# Mutating a minibinder against a bacterial ClpX-type ZB domain

The target was a bacterial ClpX-type ZB domain-containing protein, and the sequence used may represent a single domain of it. The binding site combined a short helical stretch near the N-terminus with nearby strands and loops, presenting hydrophobic side chains alongside several acidic ones.

Target sequence: MHDAGASGLAFFKCDFCRRPWSDDRPMVEGHRGSLICAGCLTVAYTRLALLNDPDTQRVERCALCLEPRDQPGYASPLDPSTVACLRCIKQSATVLHKDPDIDWSKPTSA

Starting minibinder, 75 residues: QLKISEVSKLSKKEAAKEMKKYFRIYLKKSAKTGGLAVRIYESFMAIYKDGTSLKFLRWVLRIFLRHVYAFLASQ

On the target, L9 and F11 were helical, while M27, E29 and L35 lay in strands. Its loops supplied G8, F12, W21, D23, D99 and D101, among others. The binder faced this surface with helices 3 and 4 and the loop between them. All structures were computational models, and all binding outcomes were predictions drawn from them rather than measurements. Each mutant was built from, and compared with, the best design so far, called the incumbent.

## 1. I63N

Binder I63, in helix 4, rested against target E29. Predicted binding strength for the I63N mutant was lower than for the incumbent, so the starting design stayed.

The asparagine hydrogen-bonded to target E29, but binder R66 lost its salt bridge to that glutamate. The new bond may have been a poor exchange for an ion pair and some nonpolar surface.

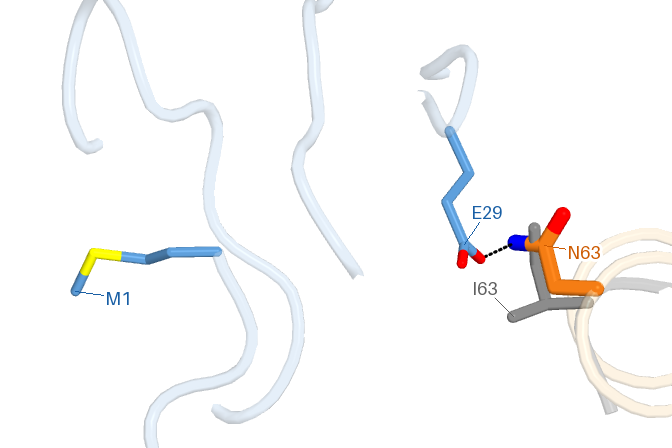
Binder mutation I63N near target M1 and E29, with the old side chain gray, the new one orange and target residues blue. Dashes in these pictures mark polar contacts in a single prediction; a bond that most other predictions lack is treated as absent in the text.

## 2. K55E and R66H

In helix 4, binder K55 grazed target W21, D23 and D101, while binder R66 formed a salt bridge with target E29. With K55E and R66H, the design was predicted to bind much less readily, and the pair was dropped.

Binder E55 touched target D101 and brought a like charge close to target D23, and binder H66 scarcely reached target E29. Both changes probably matched the acidic surface poorly, though their effects were not separated.

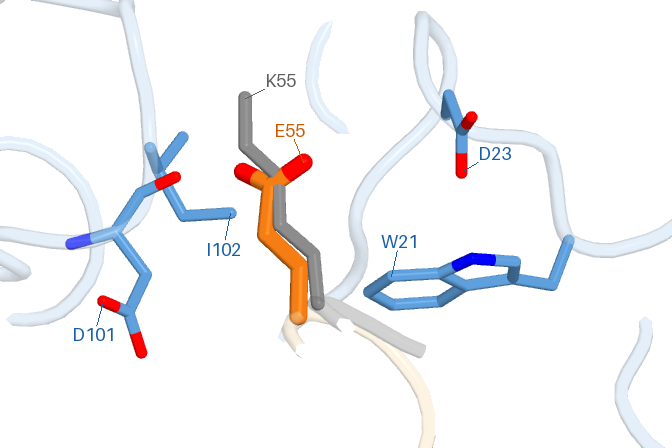
Binder mutation K55E with target W21, D23, D101 and I102.

## 3. I47G

Binder I47, in helix 3, lay against target G8. When I47G was tried, modelled binding rose, and the mutant became the incumbent.

Glycine made no lasting contact itself, but binder T52 now met target L9 and binder K55 met target W21, while binder H67 stopped packing against target E29. Removing the branched side chain may have let the neighboring loop settle closer, outweighing glycine's usual cost in a helix.

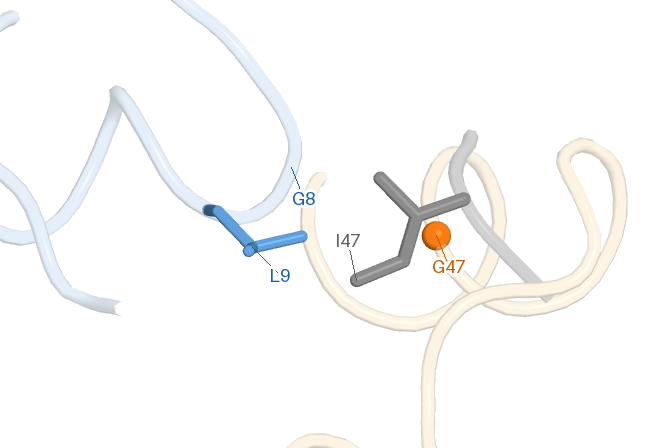
Binder mutation I47G with target G8 and L9.

## 4. T52V and F56V

Binder T52, in the loop, touched target L9, and binder F56, in helix 4, sat among target G8, L9, F12 and W21. Computed binding strength for the T52V and F56V mutant was far lower than for the incumbent, which was retained.

The complex could not be modelled with confidence, so no new contacts could be assigned. Loss of the aromatic ring was a plausible cause, but a contribution from T52V could not be excluded.

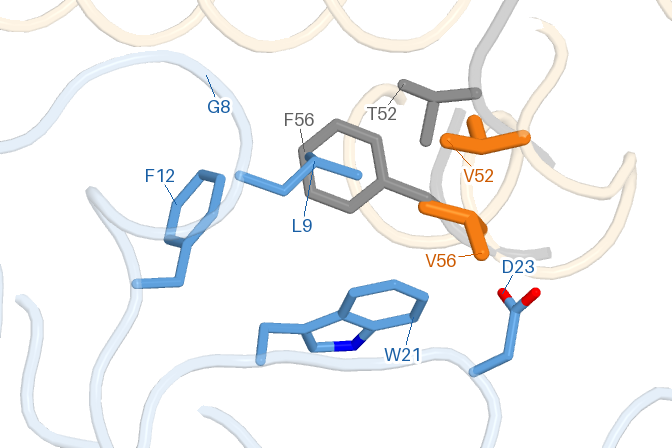
Binder mutations T52V and F56V with target G8, L9, F12, W21 and D23.

## 5. T52W

T52W put tryptophan in place of the binder's loop threonine, which leaned on target L9. The mutant was expected to bind less readily and was set aside.

The indole still contacted target L9 and found no other partner. The contacts did not explain the decline, although a large ring may have been awkward to fit beside the target helix.

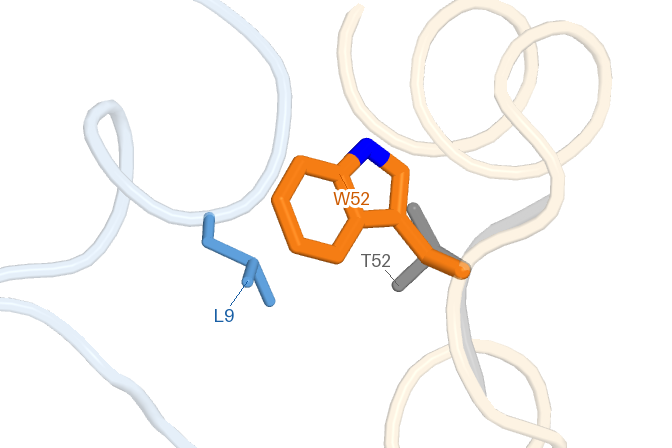
Binder mutation T52W with target L9.

## 6. T52A

T52A shortened the same binder threonine opposite target L9. Binding rose in the prediction, and T52A joined I47G in the incumbent.

Alanine only brushed target L9, while binder H67 regained its packing against target E29. A small residue in this loop may have allowed helix 4 to seat better, at the price of little direct contact.

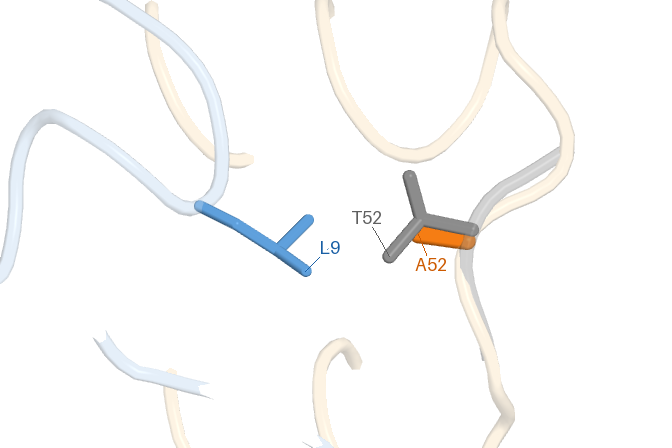
Binder mutation T52A with target L9.

## 7. A52F

Binder A52 was only lightly in touch with target L9. Predicted binding strength for A52F was far below that of the incumbent, so alanine remained.

Phenylalanine packed against target G8 and L9, but binder L36, I40 and S43 lost their packing with target F11, F12 and G8, respectively. The ring probably wedged helix 3 away from the site. As with tryptophan, bulk here appeared to be a liability.

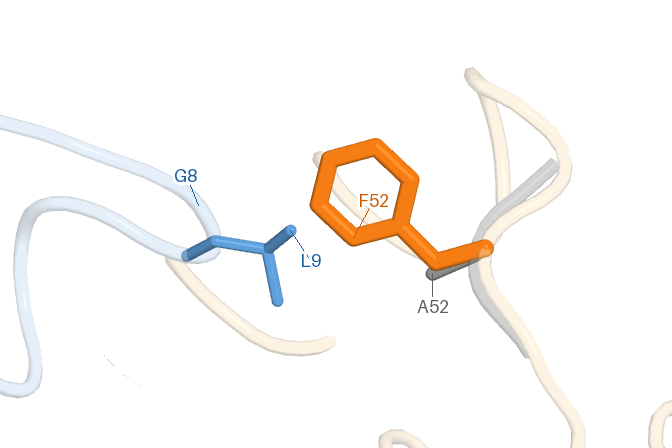
Binder mutation A52F with target G8 and L9.

## 8. A46K

Binder A46, in helix 3, skimmed target S7 and G8. Carrying A46K, the design was predicted to bind about as before, and the mutation was not kept.

Lysine made fuller contact with those residues, and binder S43 gained a hydrogen bond to the backbone of target G8. The cost of ordering a flexible side chain may have cancelled these gains.

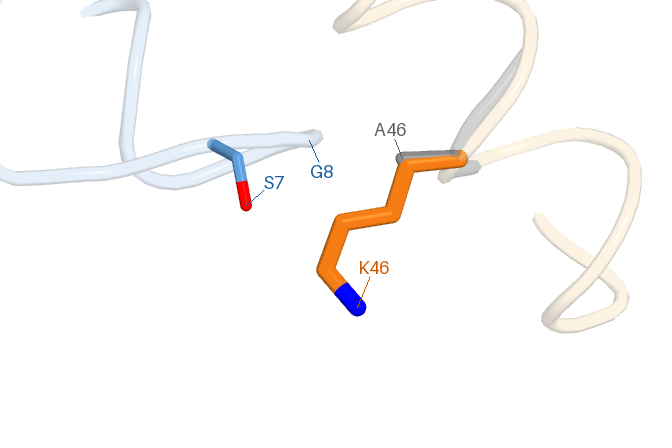
Binder mutation A46K with target S7 and G8.

## 9. W59V

Binder W59, in helix 4, nestled against target F12, W21, M27 and L35 and hydrogen-bonded to the backbone of target M27. With W59V, modelled binding dropped sharply, and the incumbent stood.

Valine reached only target W21 and E29. The surrounding contacts rearranged: binder R62 lost its salt bridge to target D99 and gained one to target E29, while binder K55 took up that aspartate. These exchanges apparently could not replace the indole's broad surface and hydrogen bond.

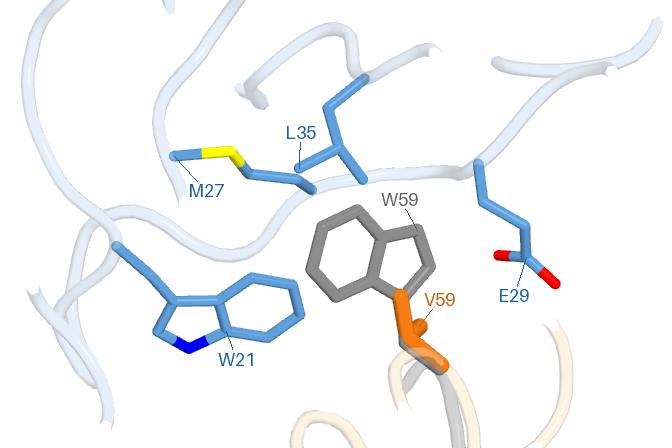
Binder mutation W59V with target W21, M27, E29 and L35, the old binder overlaid on the new pose.

## 10. I63Y

I63Y replaced the binder's helix 4 isoleucine beside target E29. Computed binding strength was about level with the incumbent, which kept isoleucine.

Tyrosine touched target H2, F12 and E29 and hydrogen-bonded to that histidine, and binder S43 bonded to the backbone of target G8. However, binder H67 lost its hold on target E29, and binder I40 left target F12. Gains and losses seemed to balance.

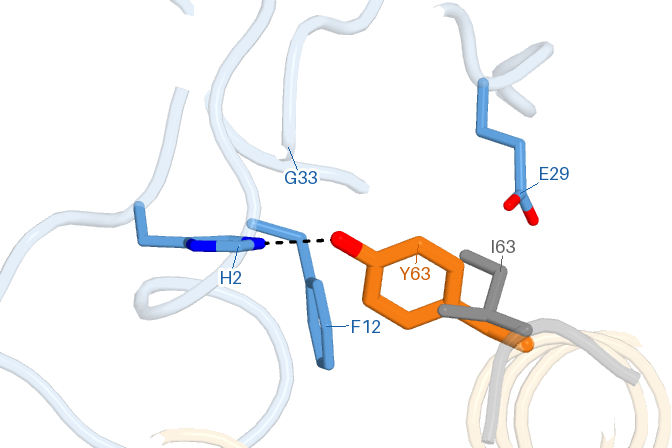
Binder mutation I63Y with target H2, F12, E29 and G33.

## 11. K29A and S43N

Binder K29, in helix 2, had no persistent target contact, whereas binder S43, in helix 3, lay against target G8, F11 and F12. With K29A and S43N, the design was predicted to bind more readily, and both were carried forward.

Binder A29 made no stable contact either. Binder N43 packed against target S7, F11 and F12 and hydrogen-bonded to the backbone of target G8. Meanwhile, binder L36 left target F11 and binder R39 left target A4. Asparagine's reach to the backbone was the likelier benefit, but this mutant alone could not assign credit.

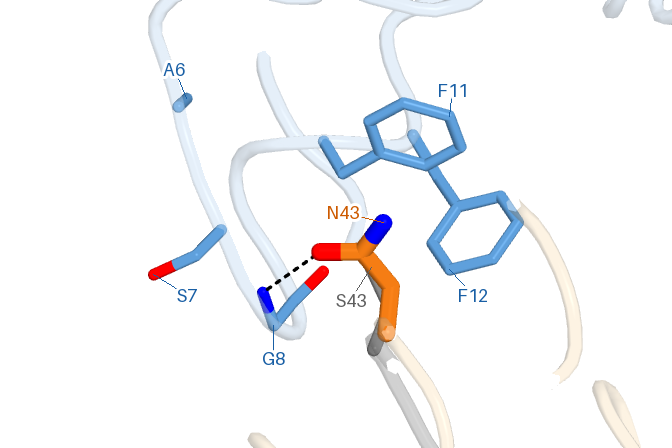
Binder mutation S43N with target A6, S7, G8, F11 and F12.

## 12. L36H

Binder L36, in helix 3, by then contacted target H2 and R32. When L36H was tried, modelled binding held steady, and leucine stayed.

The new histidine kept those neighbors and added a hydrogen bond to target H2. That bond may only have repaid the cost of taking a polar group out of water.

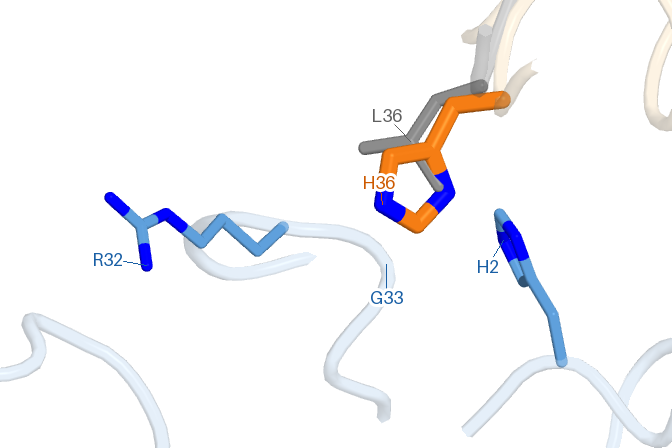
Binder mutation L36H with target H2, R32 and G33.

## 13. F56L

The ring of binder F56 projected from helix 4 onto target L9, F12 and W21. Predicted binding strength for F56L was far lower than for the incumbent, and the mutant was discarded.

Leucine retained target L9 and W21 but lost target F12, as did binder N43. Hydrophobicity alone seemed insufficient, and the larger, flat ring was probably needed to span this patch. That reading also fitted the earlier mutant containing F56V.

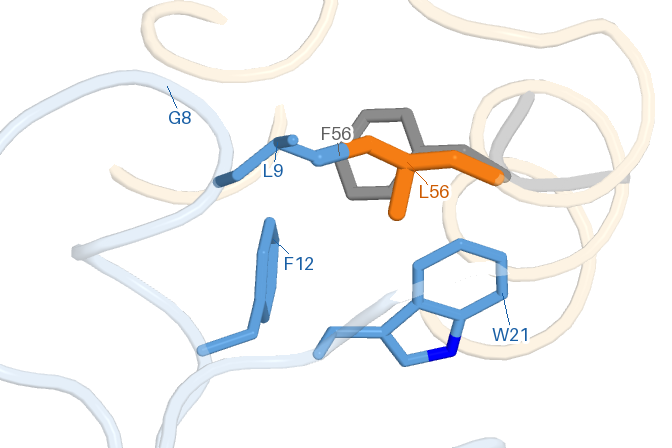
Binder mutation F56L with target G8, L9, F12 and W21.

## 14. K55R and W59A

In helix 4, binder K55 touched target W21 and bonded to the backbone of target D23. Binder W59 lay against target F12, W21, M27 and L35, bonding to the methionine's backbone. With K55R and W59A, the design was expected to bind less readily, and neither was kept.

The pose shifted, and alanine touched only target W21. Binder R55 contacted target W21 and I102, took over the backbone bond to target M27, and formed salt bridges with target E29 and D99. Helix 3 gained contacts near the target's N-terminus, but binder S53 lost its bond to target D23, and binder R58 and R62 lost their salt bridges to target D101. Arginine may have partly filled in for the indole, though neither mutation was tested alone.

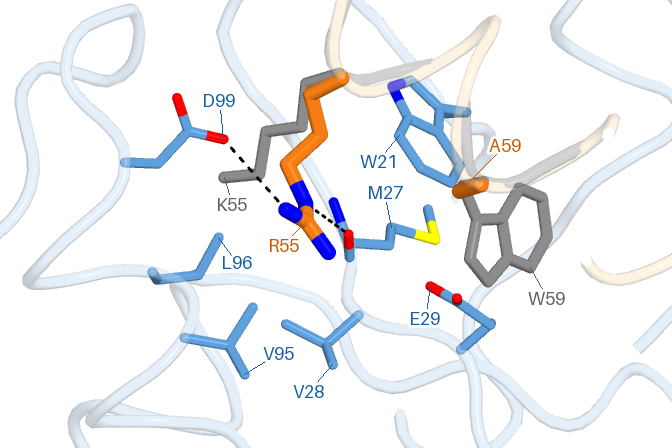
Binder mutations K55R and W59A near target W21, M27, E29 and D99, the old binder overlaid on the new pose.

## 15. N43S

Binder N43, in helix 3, touched target S7, F11 and F12 and bonded to the backbone of target G8. N43S restored serine while leaving K29A in place. Modelled binding dropped, so asparagine was retained.

Serine packed against target G8, F11 and F12 but lacked the backbone bond and the contact with target S7. The reversal isolated a benefit from asparagine, probably owed to its longer polar side chain.

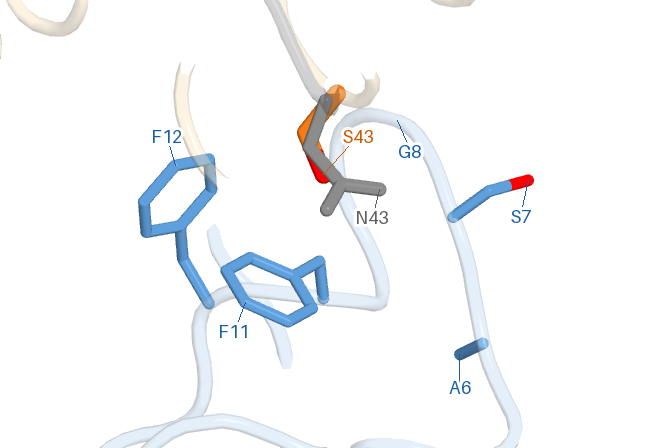
Binder mutation N43S with target A6, S7, G8, F11 and F12.

## 16. R39H and N43M

In helix 3, binder R39 leaned on target F11, and binder N43 engaged target S7, G8, F11 and F12. Computed binding strength for the R39H and N43M mutant was far below that of the incumbent, which stayed.

Histidine still touched target F11. Methionine kept target F11 and F12 but lost target S7 and the backbone bond to target G8. This again suggested a role for the amide, although R39H may have shared responsibility.

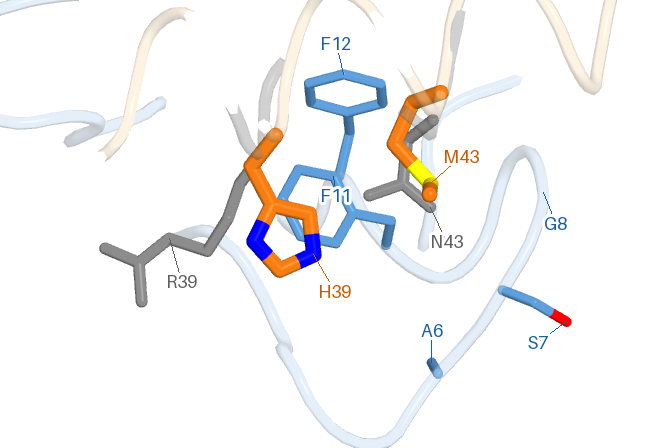
Binder mutations R39H and N43M with target A6, S7, G8, F11 and F12.

## 17. I63M

Binder I63 still sat beside target E29. With I63M, the design was predicted to bind much as before, and the incumbent was unchanged.

Methionine kept that contact and also reached target F12. Taken with the tyrosine and asparagine mutants, this suggested that the position accepted varied shapes, provided they offered substantial nonpolar surface.

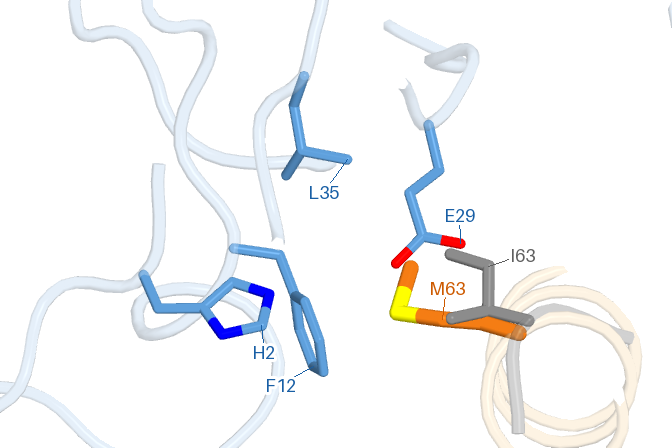
Binder mutation I63M with target H2, F12, E29 and L35.

## 18. V60F

Binder V60, in helix 4, abutted target F12. When V60F was tried, modelled binding fell steeply, and valine was kept.

The new ring also touched target F12, but binder N43 and F56 lost that residue, and binder K55 lost target W21. Binder L36 and I40 gained contact with target F11 and F12, respectively. The extra bulk probably displaced better packing than it created.

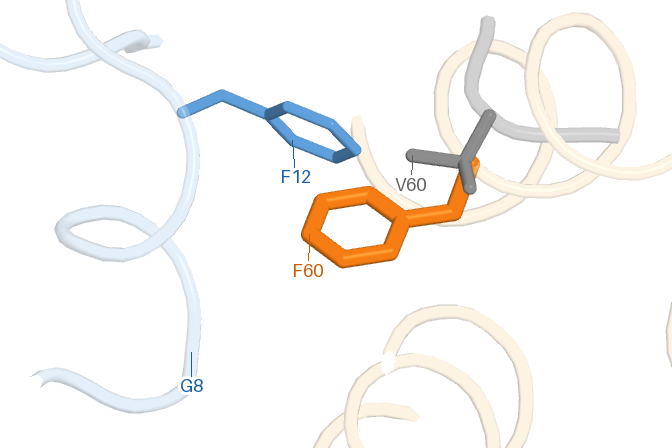
Binder mutation V60F with target G8 and F12.

## The highest-ranked design

Mutant 11 ranked best overall. It carried K29A, S43N, I47G and T52A, its predicted binding was far better than that of the starting design, and its interface was modelled with confidence.

Final sequence: QLKISEVSKLSKKEAAKEMKKYFRIYLKASAKTGGLAVRIYENFMAGYKDGASLKFLRWVLRIFLRHVYAFLASQ

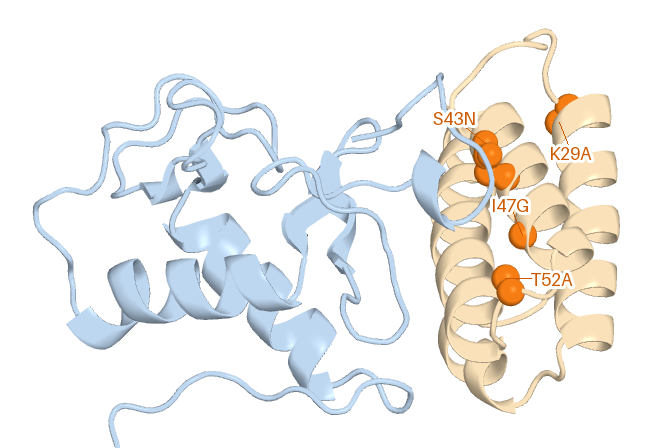
The whole final complex, with the target pale blue, the binder pale orange and side chains that differ from the start as orange spheres.

## What this target wants from a binder

The predictions favored an aromatic core on helix 4, with binder F56 spanning target L9, F12 and W21, and binder W59 covering target F12, W21, M27 and L35 while bonding to the backbone. Beside them, compact valine was preferred to phenylalanine at binder position 60. On helix 3, they favored asparagine at position 43, within hydrogen-bonding reach of the target G8 backbone. Small residues, glycine at binder position 47 and alanine at 52, did best near target G8 and L9.

Around this core, the favored design kept basic residues facing the acidic rim: binder K55 near target D23, binder R58 and R62 at target D101, the latter also at target D99, and binder R66 at target E29. Support for these charges came mainly from the modelled contacts and a double mutant. Binder position 36 tolerated histidine, 46 tolerated lysine, and 63 tolerated tyrosine or methionine, all without predicted gain.

The predictions argued against shrinking binder F56 or W59, placing aromatic rings at 52 or 60, putting a short polar residue at 63, or stripping positive charge from 55 and 66 together. An added contact was a poor guide by itself, especially when it came at the expense of packing around target F12 and W21.